Q: The starting design is a nanobody against an AraC-type arabinose-binding/dimerisation domain-containing protein from Balneolales.

Target: MAVRCEITYPSGDQFPERGILSETVHKNDHTALVVMHLAPGEELNEHTSKFPVWIQTMDGQGVLKTPTEEHEMRPGTWIFLNPSEEHAVYPSGDRILRFALVIMK

Nanobody: QVQLVESGGGLVQAGGSLRLSCAASGFTFRNNDMAWYRQAPGKEREWVAAISDSGGTTKYADSVKGRFTISRDNAKNTVYLQMNSLKPEDTAVYYCYVEIYIDYWGQGTQVTVSA

In silico complex, binder last:
């Protein structure tokens, strides 16, 4: 049964001109919902997640790279990553890349 | 961008005290658990203490329990490590840490405890 219905918005209309903004929208013992905002030219360097994660692109465009694959990130795209899968994220073009992470603990 | 900046390290005699600070920015500080790690020369980085997002739950490595206290001030986006009864084996670089989607580490602050 659903615990509760929660309507959650990212922190207002803040859009970084530079750098990366990480917004934890919700978390509990089982999951976390995070929205990432990557300014053009920024990147998330090669890394892994301790937990399985779904990534959904919300706005902008980018590429998610693994050692063996490249995946386009366009609004609506879903990418699933197992724990320990090394990946990096690169915004494309001159728009902010914004994506949601559903982290399953 | 996510940044963690540690300060407060230094040289102290055994039995003394230091208080470390970690200033955080670029993420929703109040929604994330924080931790301190340390790395002594020639050793693996090891966990020291953790504190929940609200500050209501704290956890410590056995080697520091009773001597170290982790705390946070969500209004200042800052986490602290109060280190009392310091021993030479506490000598290490101390790192502030948060895991959101990926691991974020500060640059570290050196703590040296002399006999």
């Amino acid at each position: 049964m659903a615990v509760r219905c929660e309507i959650t918005y990212p922190s207002g209309d803040q859009f970084p001109e530079r750098g990366i903004l990480s917004e934890t929208v919700h978390k509990n013992d089982h999951t976390a919902l995070v929205v990432m905002h990557l300014a053009p030219g920024e990147e998330l360097n090669e890394h892994t997640s301790k937990f399985p994660v779904w990534i959904q692109t919300m706005d902008g465009q980018g590429v998610l790279k693994t050692p063996t694959e490249e995946h386009e990130m366009r609004p609506g795209t879903w990418i699933f990553l197992n724990p320990s899968e090394e990946h990096a994220v690169y915004p494309s073009g001159d728009r902010i890349l914004r994506f949601a992470l559903v982290i399953m603990k | 961008q996510v940044q963690l900046v540690e300060s407060g390290g230094g040289l102290v005699q055994a039995g003394g005290s230091l208080r470390l600070s970690c200033a955080a920015s670029g993420f929703t500080f109040r929604n994330n658990d924080m931790a301190w790690y340390r790395q002594a020369p020639g050793k693996e980085r090891e966990w020291v203490a953790a504190i929940s997002d609200s500050g209501g739950t704290t956890k410590y490595a056995d080697s520091v329990k009773g001597r170290f206290t982790i705390s946070r001030d969500n209004a200042k986006n800052t986490v602290y490590l109060q280190m009392n009864s310091l021993k030479p084996e506490d000598t290490a670089v101390y790192y502030c840490y948060v895991e959101i989607y990926i691991d974020y580490w500060g640059q570290g602050t050196q703590v040296t405890v002399s006999a």

How does it sit?

A: All structures and effects on binding here are a prediction model's presumably reasonable guesses, not measurements. Numbering is sequential, not an antibody scheme.

Binder Q1 and G26 pair backbones with target strand residues I20 and S22, while CDR1's T28, N31 and N32 hydrogen-bond to target T24. Binder D33 and D53 form salt bridges with target K27. In CDR3, E99 pairs with target K50, and Y101 lies against target L44, H47, V53, H87 and L101.

Q: What do G26->E and Y101->N do in round 1?

A: They are predicted to destabilize the complex, and no reliable pose emerges. Asparagine may cover less of the surface that tyrosine occupies, but either mutation could be responsible.

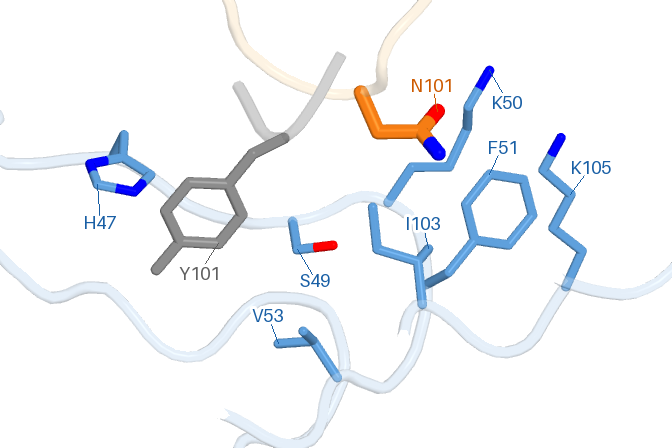
Y101->N is laid onto the earlier pose near target H47, K50 and V53, with the old side chain gray, the new orange and target residues blue. These views use one predicted model apiece and draw its polar contacts as dashes; the description keeps to bonds found in a majority of the models.

Q: And D33->K?

A: It is expected to reduce affinity. The placement is uncertain, but swapping target K27's acidic partner for another lysine plausibly turns attraction into repulsion.

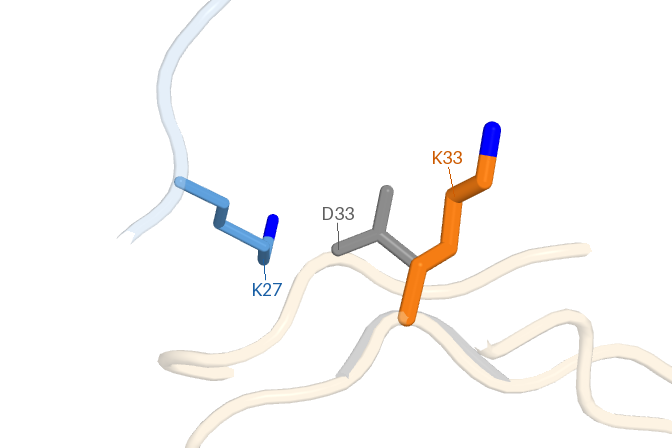
D33->K is laid onto the earlier pose beside target K27.

Q: How about T28->G with Y101->L?

A: The pair comes out behind in the prediction, without a dependable pose. Glycine lacks the side chain that meets target E23 and T24, and leucine cannot make tyrosine's hydrogen bond to target H87. Either loss might matter.

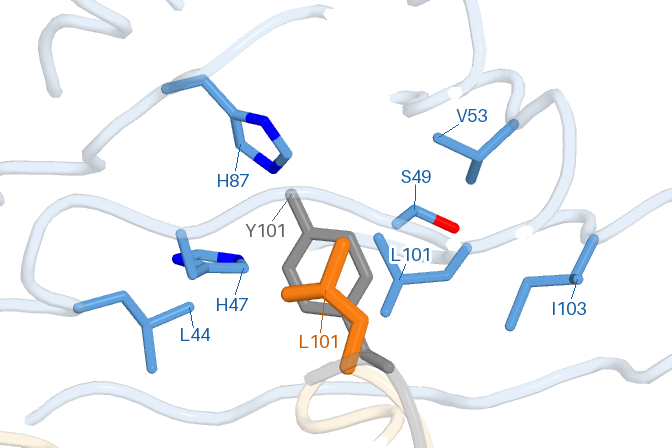
Y101->L is shown among target L44, H47, H87 and L101.

Q: What happens with G26->Y alone?

A: It is predicted to stabilize the complex, so this design becomes the parent, the base for further mutations. Y26 keeps the backbone bond to target S22 and adds packing on target I20, probably burying some of that exposed nonpolar side chain. Elsewhere, binder D103 gains a salt bridge to target K50, and binder Y101 trades target H87 for I103.

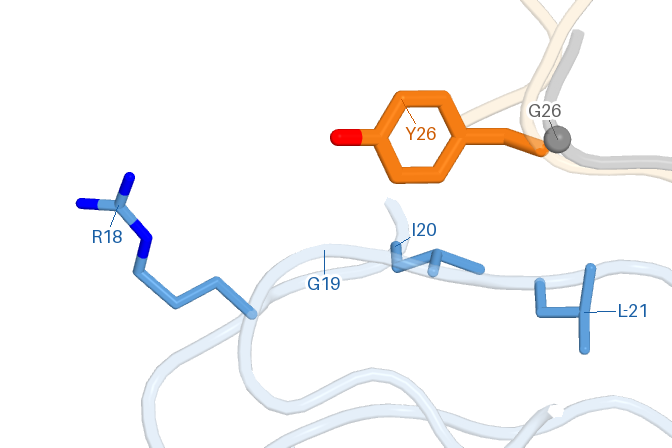
G26->Y appears beside target R18, G19, I20 and L21.

Q: Round 5 brings Y101->P. How does it fare?

A: It is predicted to be very harmful, leaving no trustworthy pose. In the parent, Y101 contacts target M36, H47, L101 and I103. Proline has little reach, lacks a backbone NH and restricts the chain, so it may distort CDR3.

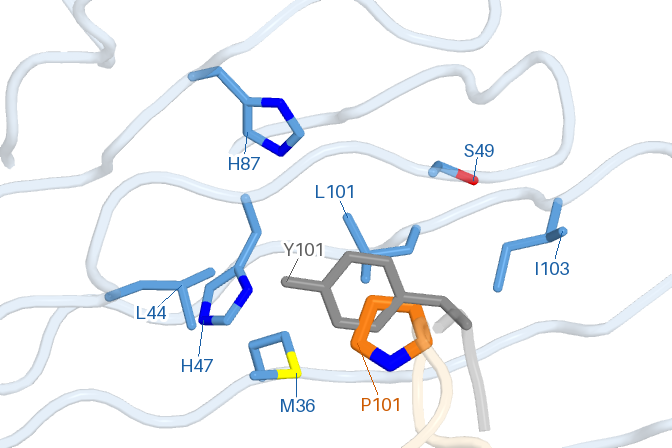
Y101->P is shown with target M36, H47, L101 and I103.

Q: What about F27->L and N31->Q?

A: Together they are expected to reduce affinity. Binder residue 27 moves from target S22 to I20, and Q31 only grazes target T24, losing asparagine's hydrogen bond. The pose shifts, with binder Y26 and T28 now bonding to target I20's backbone, which suggests a less favorable strand alignment.

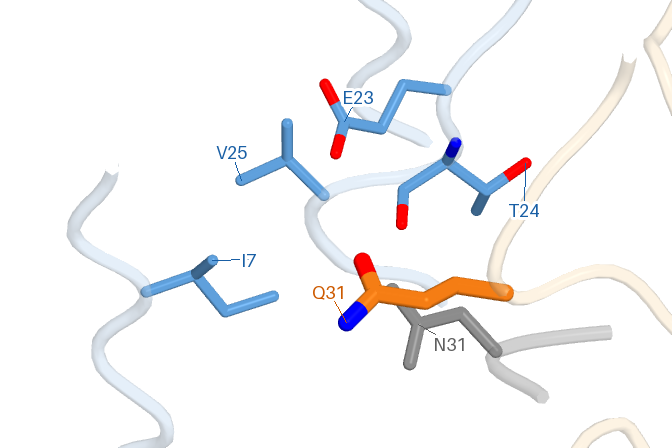
N31->Q appears near target E23, T24 and V25.

Q: And Y26->W with T28->K?

A: This variant falls far behind in the prediction and cannot be placed with confidence. Lysine removes threonine's short, hydroxyl-bearing side chain beside target T24, and tryptophan may fit target I20 less well, but their effects cannot be separated.

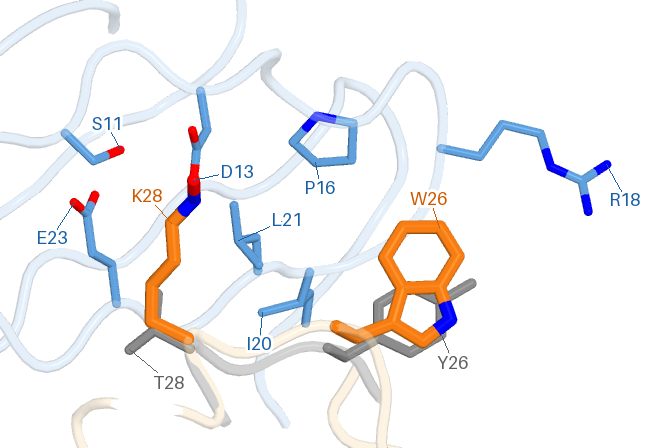
Y26->W and T28->K are shown with target D13, R18, I20 and E23.

Q: Round 8 combines E99->R and Y101->D. What follows?

A: The combination is predicted to destabilize the complex. No clear pose results, though arginine would put a positive charge where glutamate pairs with target K50. Aspartate's own effect is not isolated.

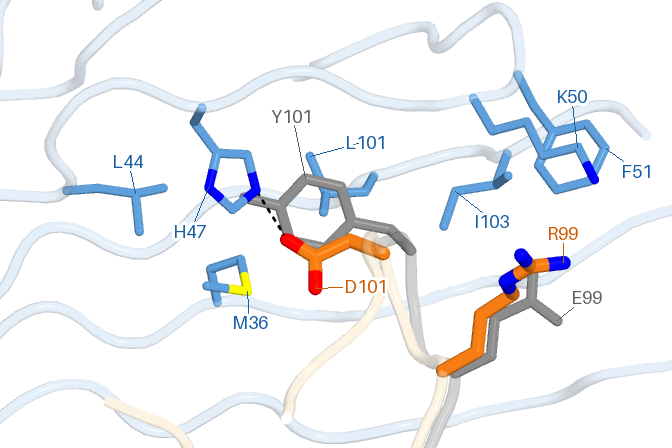
E99->R and Y101->D appear near target M36, H47 and K50.

Q: Does N31->D change anything?

A: It is predicted to be harmful. D31 still rests against target T24 but loses the hydrogen bond to its backbone. Asparagine can donate a hydrogen bond and charged aspartate cannot, so this site probably wants a well-placed donor.

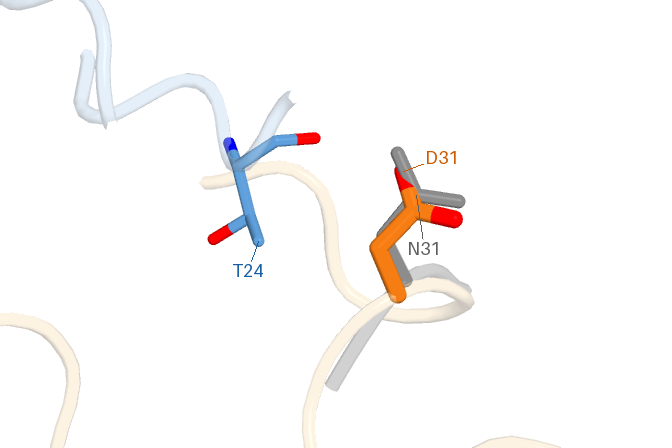
N31->D is shown beside target T24.

Q: And T28->L?

A: Affinity is expected to drop. Leucine keeps the backbone pairing with target S22 and the contact with target E23, but the bond to target T24 disappears, as does binder Q1's bond to target I20. Threonine's hydroxyl seems more useful here than nonpolar bulk.

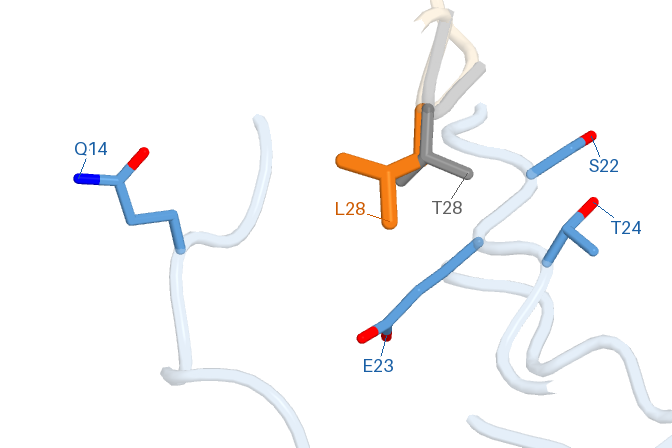
T28->L appears with target S22, E23 and T24.

Q: What comes of Y26->S plus D53->M?

A: They come out behind in the prediction, with the pose unresolved. Serine offers target I20 little to pack against, and methionine cannot form a salt bridge with target K27. Both may contribute.

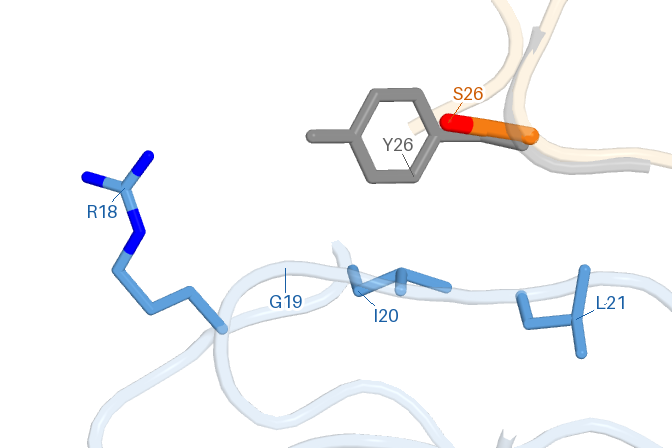
Y26->S is shown near target R18, I20 and L21.

Q: Round 12 has F27->M and I102->R. What is the result?

A: The pair is expected to enhance affinity, and both join Y26 in the parent. Their own contacts do not explain it: packing on target S22 and H47, respectively, gives way to glancing touches. The benefit may be indirect, since binder E99 now meets target F51, and binder Y101 pairs backbones with target K50 while leaving target I103.

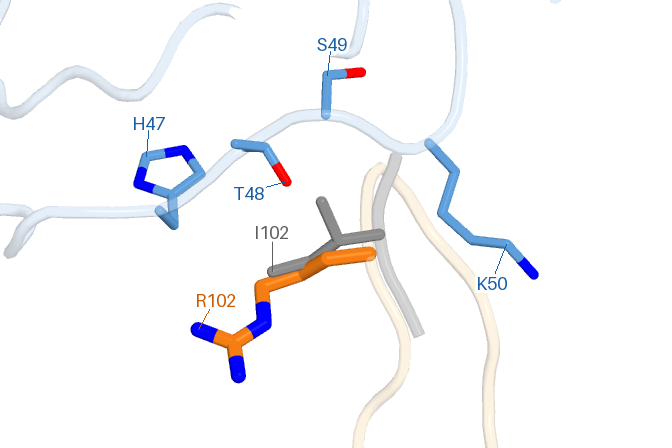
I102->R appears beside target H47, T48, S49 and K50.

Q: How do Y26->R and D53->G do?

A: They are predicted to destabilize the complex greatly. R26 holds the backbone bond to target S22 but not the packing on target I20. G53 makes no lasting contact, and target K27 loses its salt bridges to both binder 53 and 33. Binder E99 also stops packing against target K50 and F51, so the cost is probably spread across the interface.

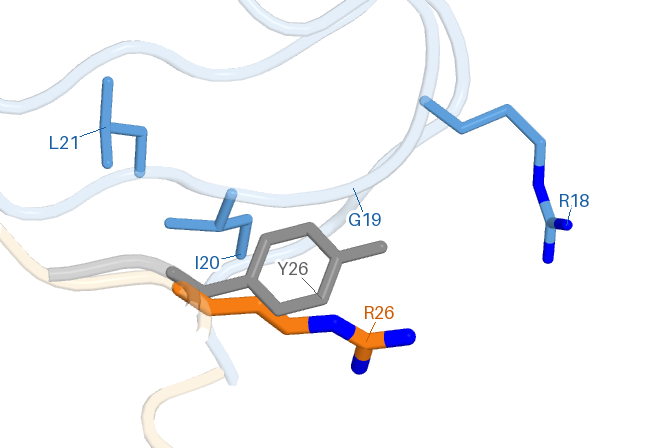
Y26->R is shown with target R18, G19, I20 and L21.

Q: And M27->N with D53->W?

A: A large reduction in affinity is expected, and no convincing pose remains. Tryptophan replaces an acidic partner of target K27 with uncharged bulk, while a polar residue at binder 27 might unsettle CDR1.

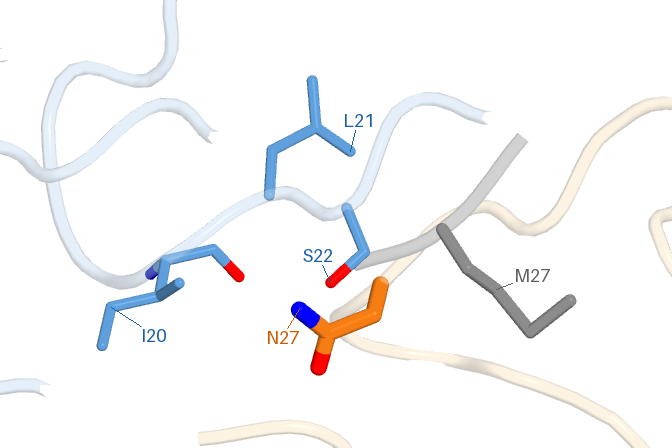
M27->N is laid onto the earlier pose near target I20, L21 and S22.

Q: What about T28->I and Y101->W?

A: This pair is predicted to be harmful. Isoleucine is branched like threonine but has no hydroxyl, and it keeps contact with target E23 while losing the bonds to target S22 and T24. W101 exchanges target H47 for L44 and gives up the backbone bond to target K50. The new packing apparently fails to repay the lost hydrogen bonds.

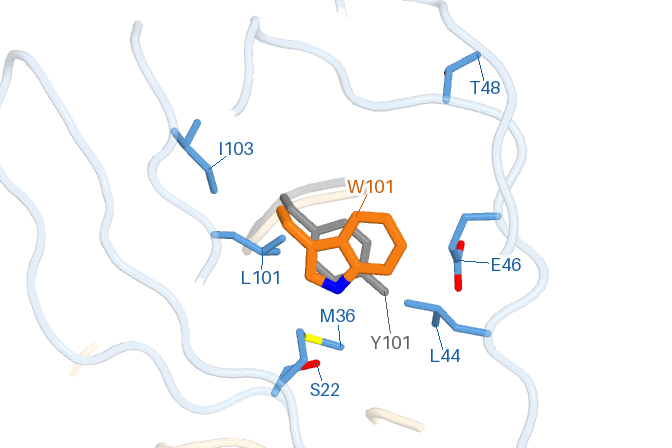
Y101->W appears among target M36, L44 and L101.

Q: Round 16 pairs N31->R with Y101->D. How does that go?

A: It comes out ahead in the prediction, and both mutations are kept. Arginine, a long hydrogen-bond donor, reaches the backbone of target Y9 and V25 as well as T24, and lies against target S11. D101 keeps target M36 and bonds to target S22, giving up target H47, K50 and L101. Binder T28 gains a bond to target D13, while binder D33 loses its salt bridge.

Y101->D also appears in the unfavorable round 8, so its context likely matters, and neither mutation can take sole credit.

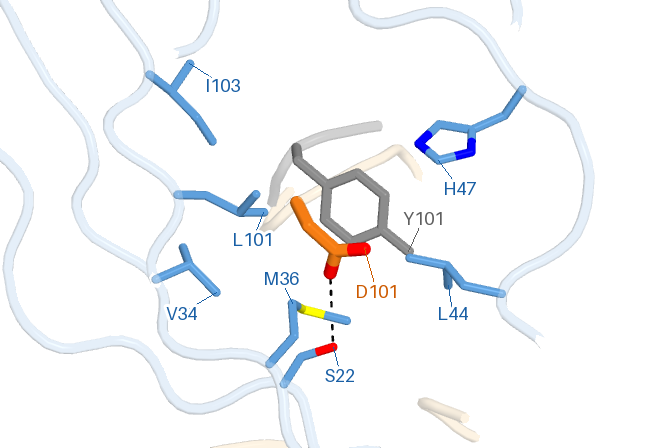
Y101->D is shown with target S22, M36, H47 and L101.

Q: Which design is best overall?

A: The one carrying G26->Y, F27->M, N31->R, Y101->D and I102->R: QVQLVESGGGLVQAGGSLRLSCAASYMTFRRNDMAWYRQAPGKEREWVAAISDSGGTTKYADSVKGRFTISRDNAKNTVYLQMNSLKPEDTAVYYCYVEIDRDYWGQGTQVTVSA

It comes out far ahead of the start in the prediction, with moderate confidence in its interface.

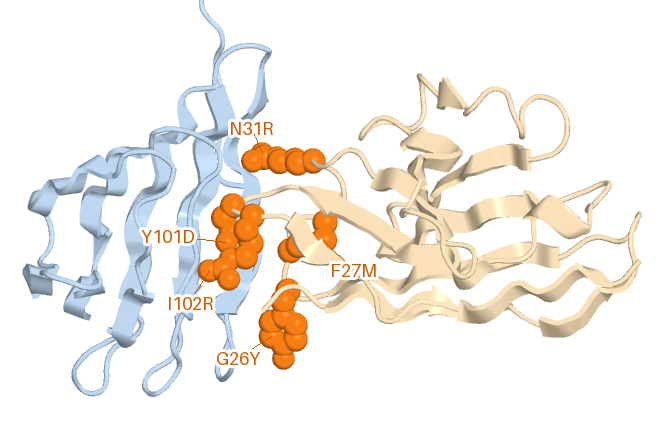
The whole final complex shows the target in pale blue, the binder in pale orange and the side chains that differ from the start as orange spheres.

Q: What does this target want from a binder?

A: The predictions favor backbone pairing with target I20 and S22 through binder positions 1, 26 and 28. Along that strand, they prefer tyrosine at binder 26 to cover target I20, threonine at 28 to bond with target T24, and a donor at 31 that reaches the target backbone, as arginine does.

They also favor acids facing the target's lysines: binder E99 and D103 at target K50, and D33 and D53 near target K27, although the best design lacks the K27 salt bridges. In CDR3, nonpolar I100 covers target V34, and R102 hydrogen-bonds to target N45 and H47. Binder 101 need not be aromatic, since aspartate serves alongside R31.

The predictions argue against charge reversal near those lysines, proline at binder 101, aspartate at 31, and trading T28's hydroxyl for bulk.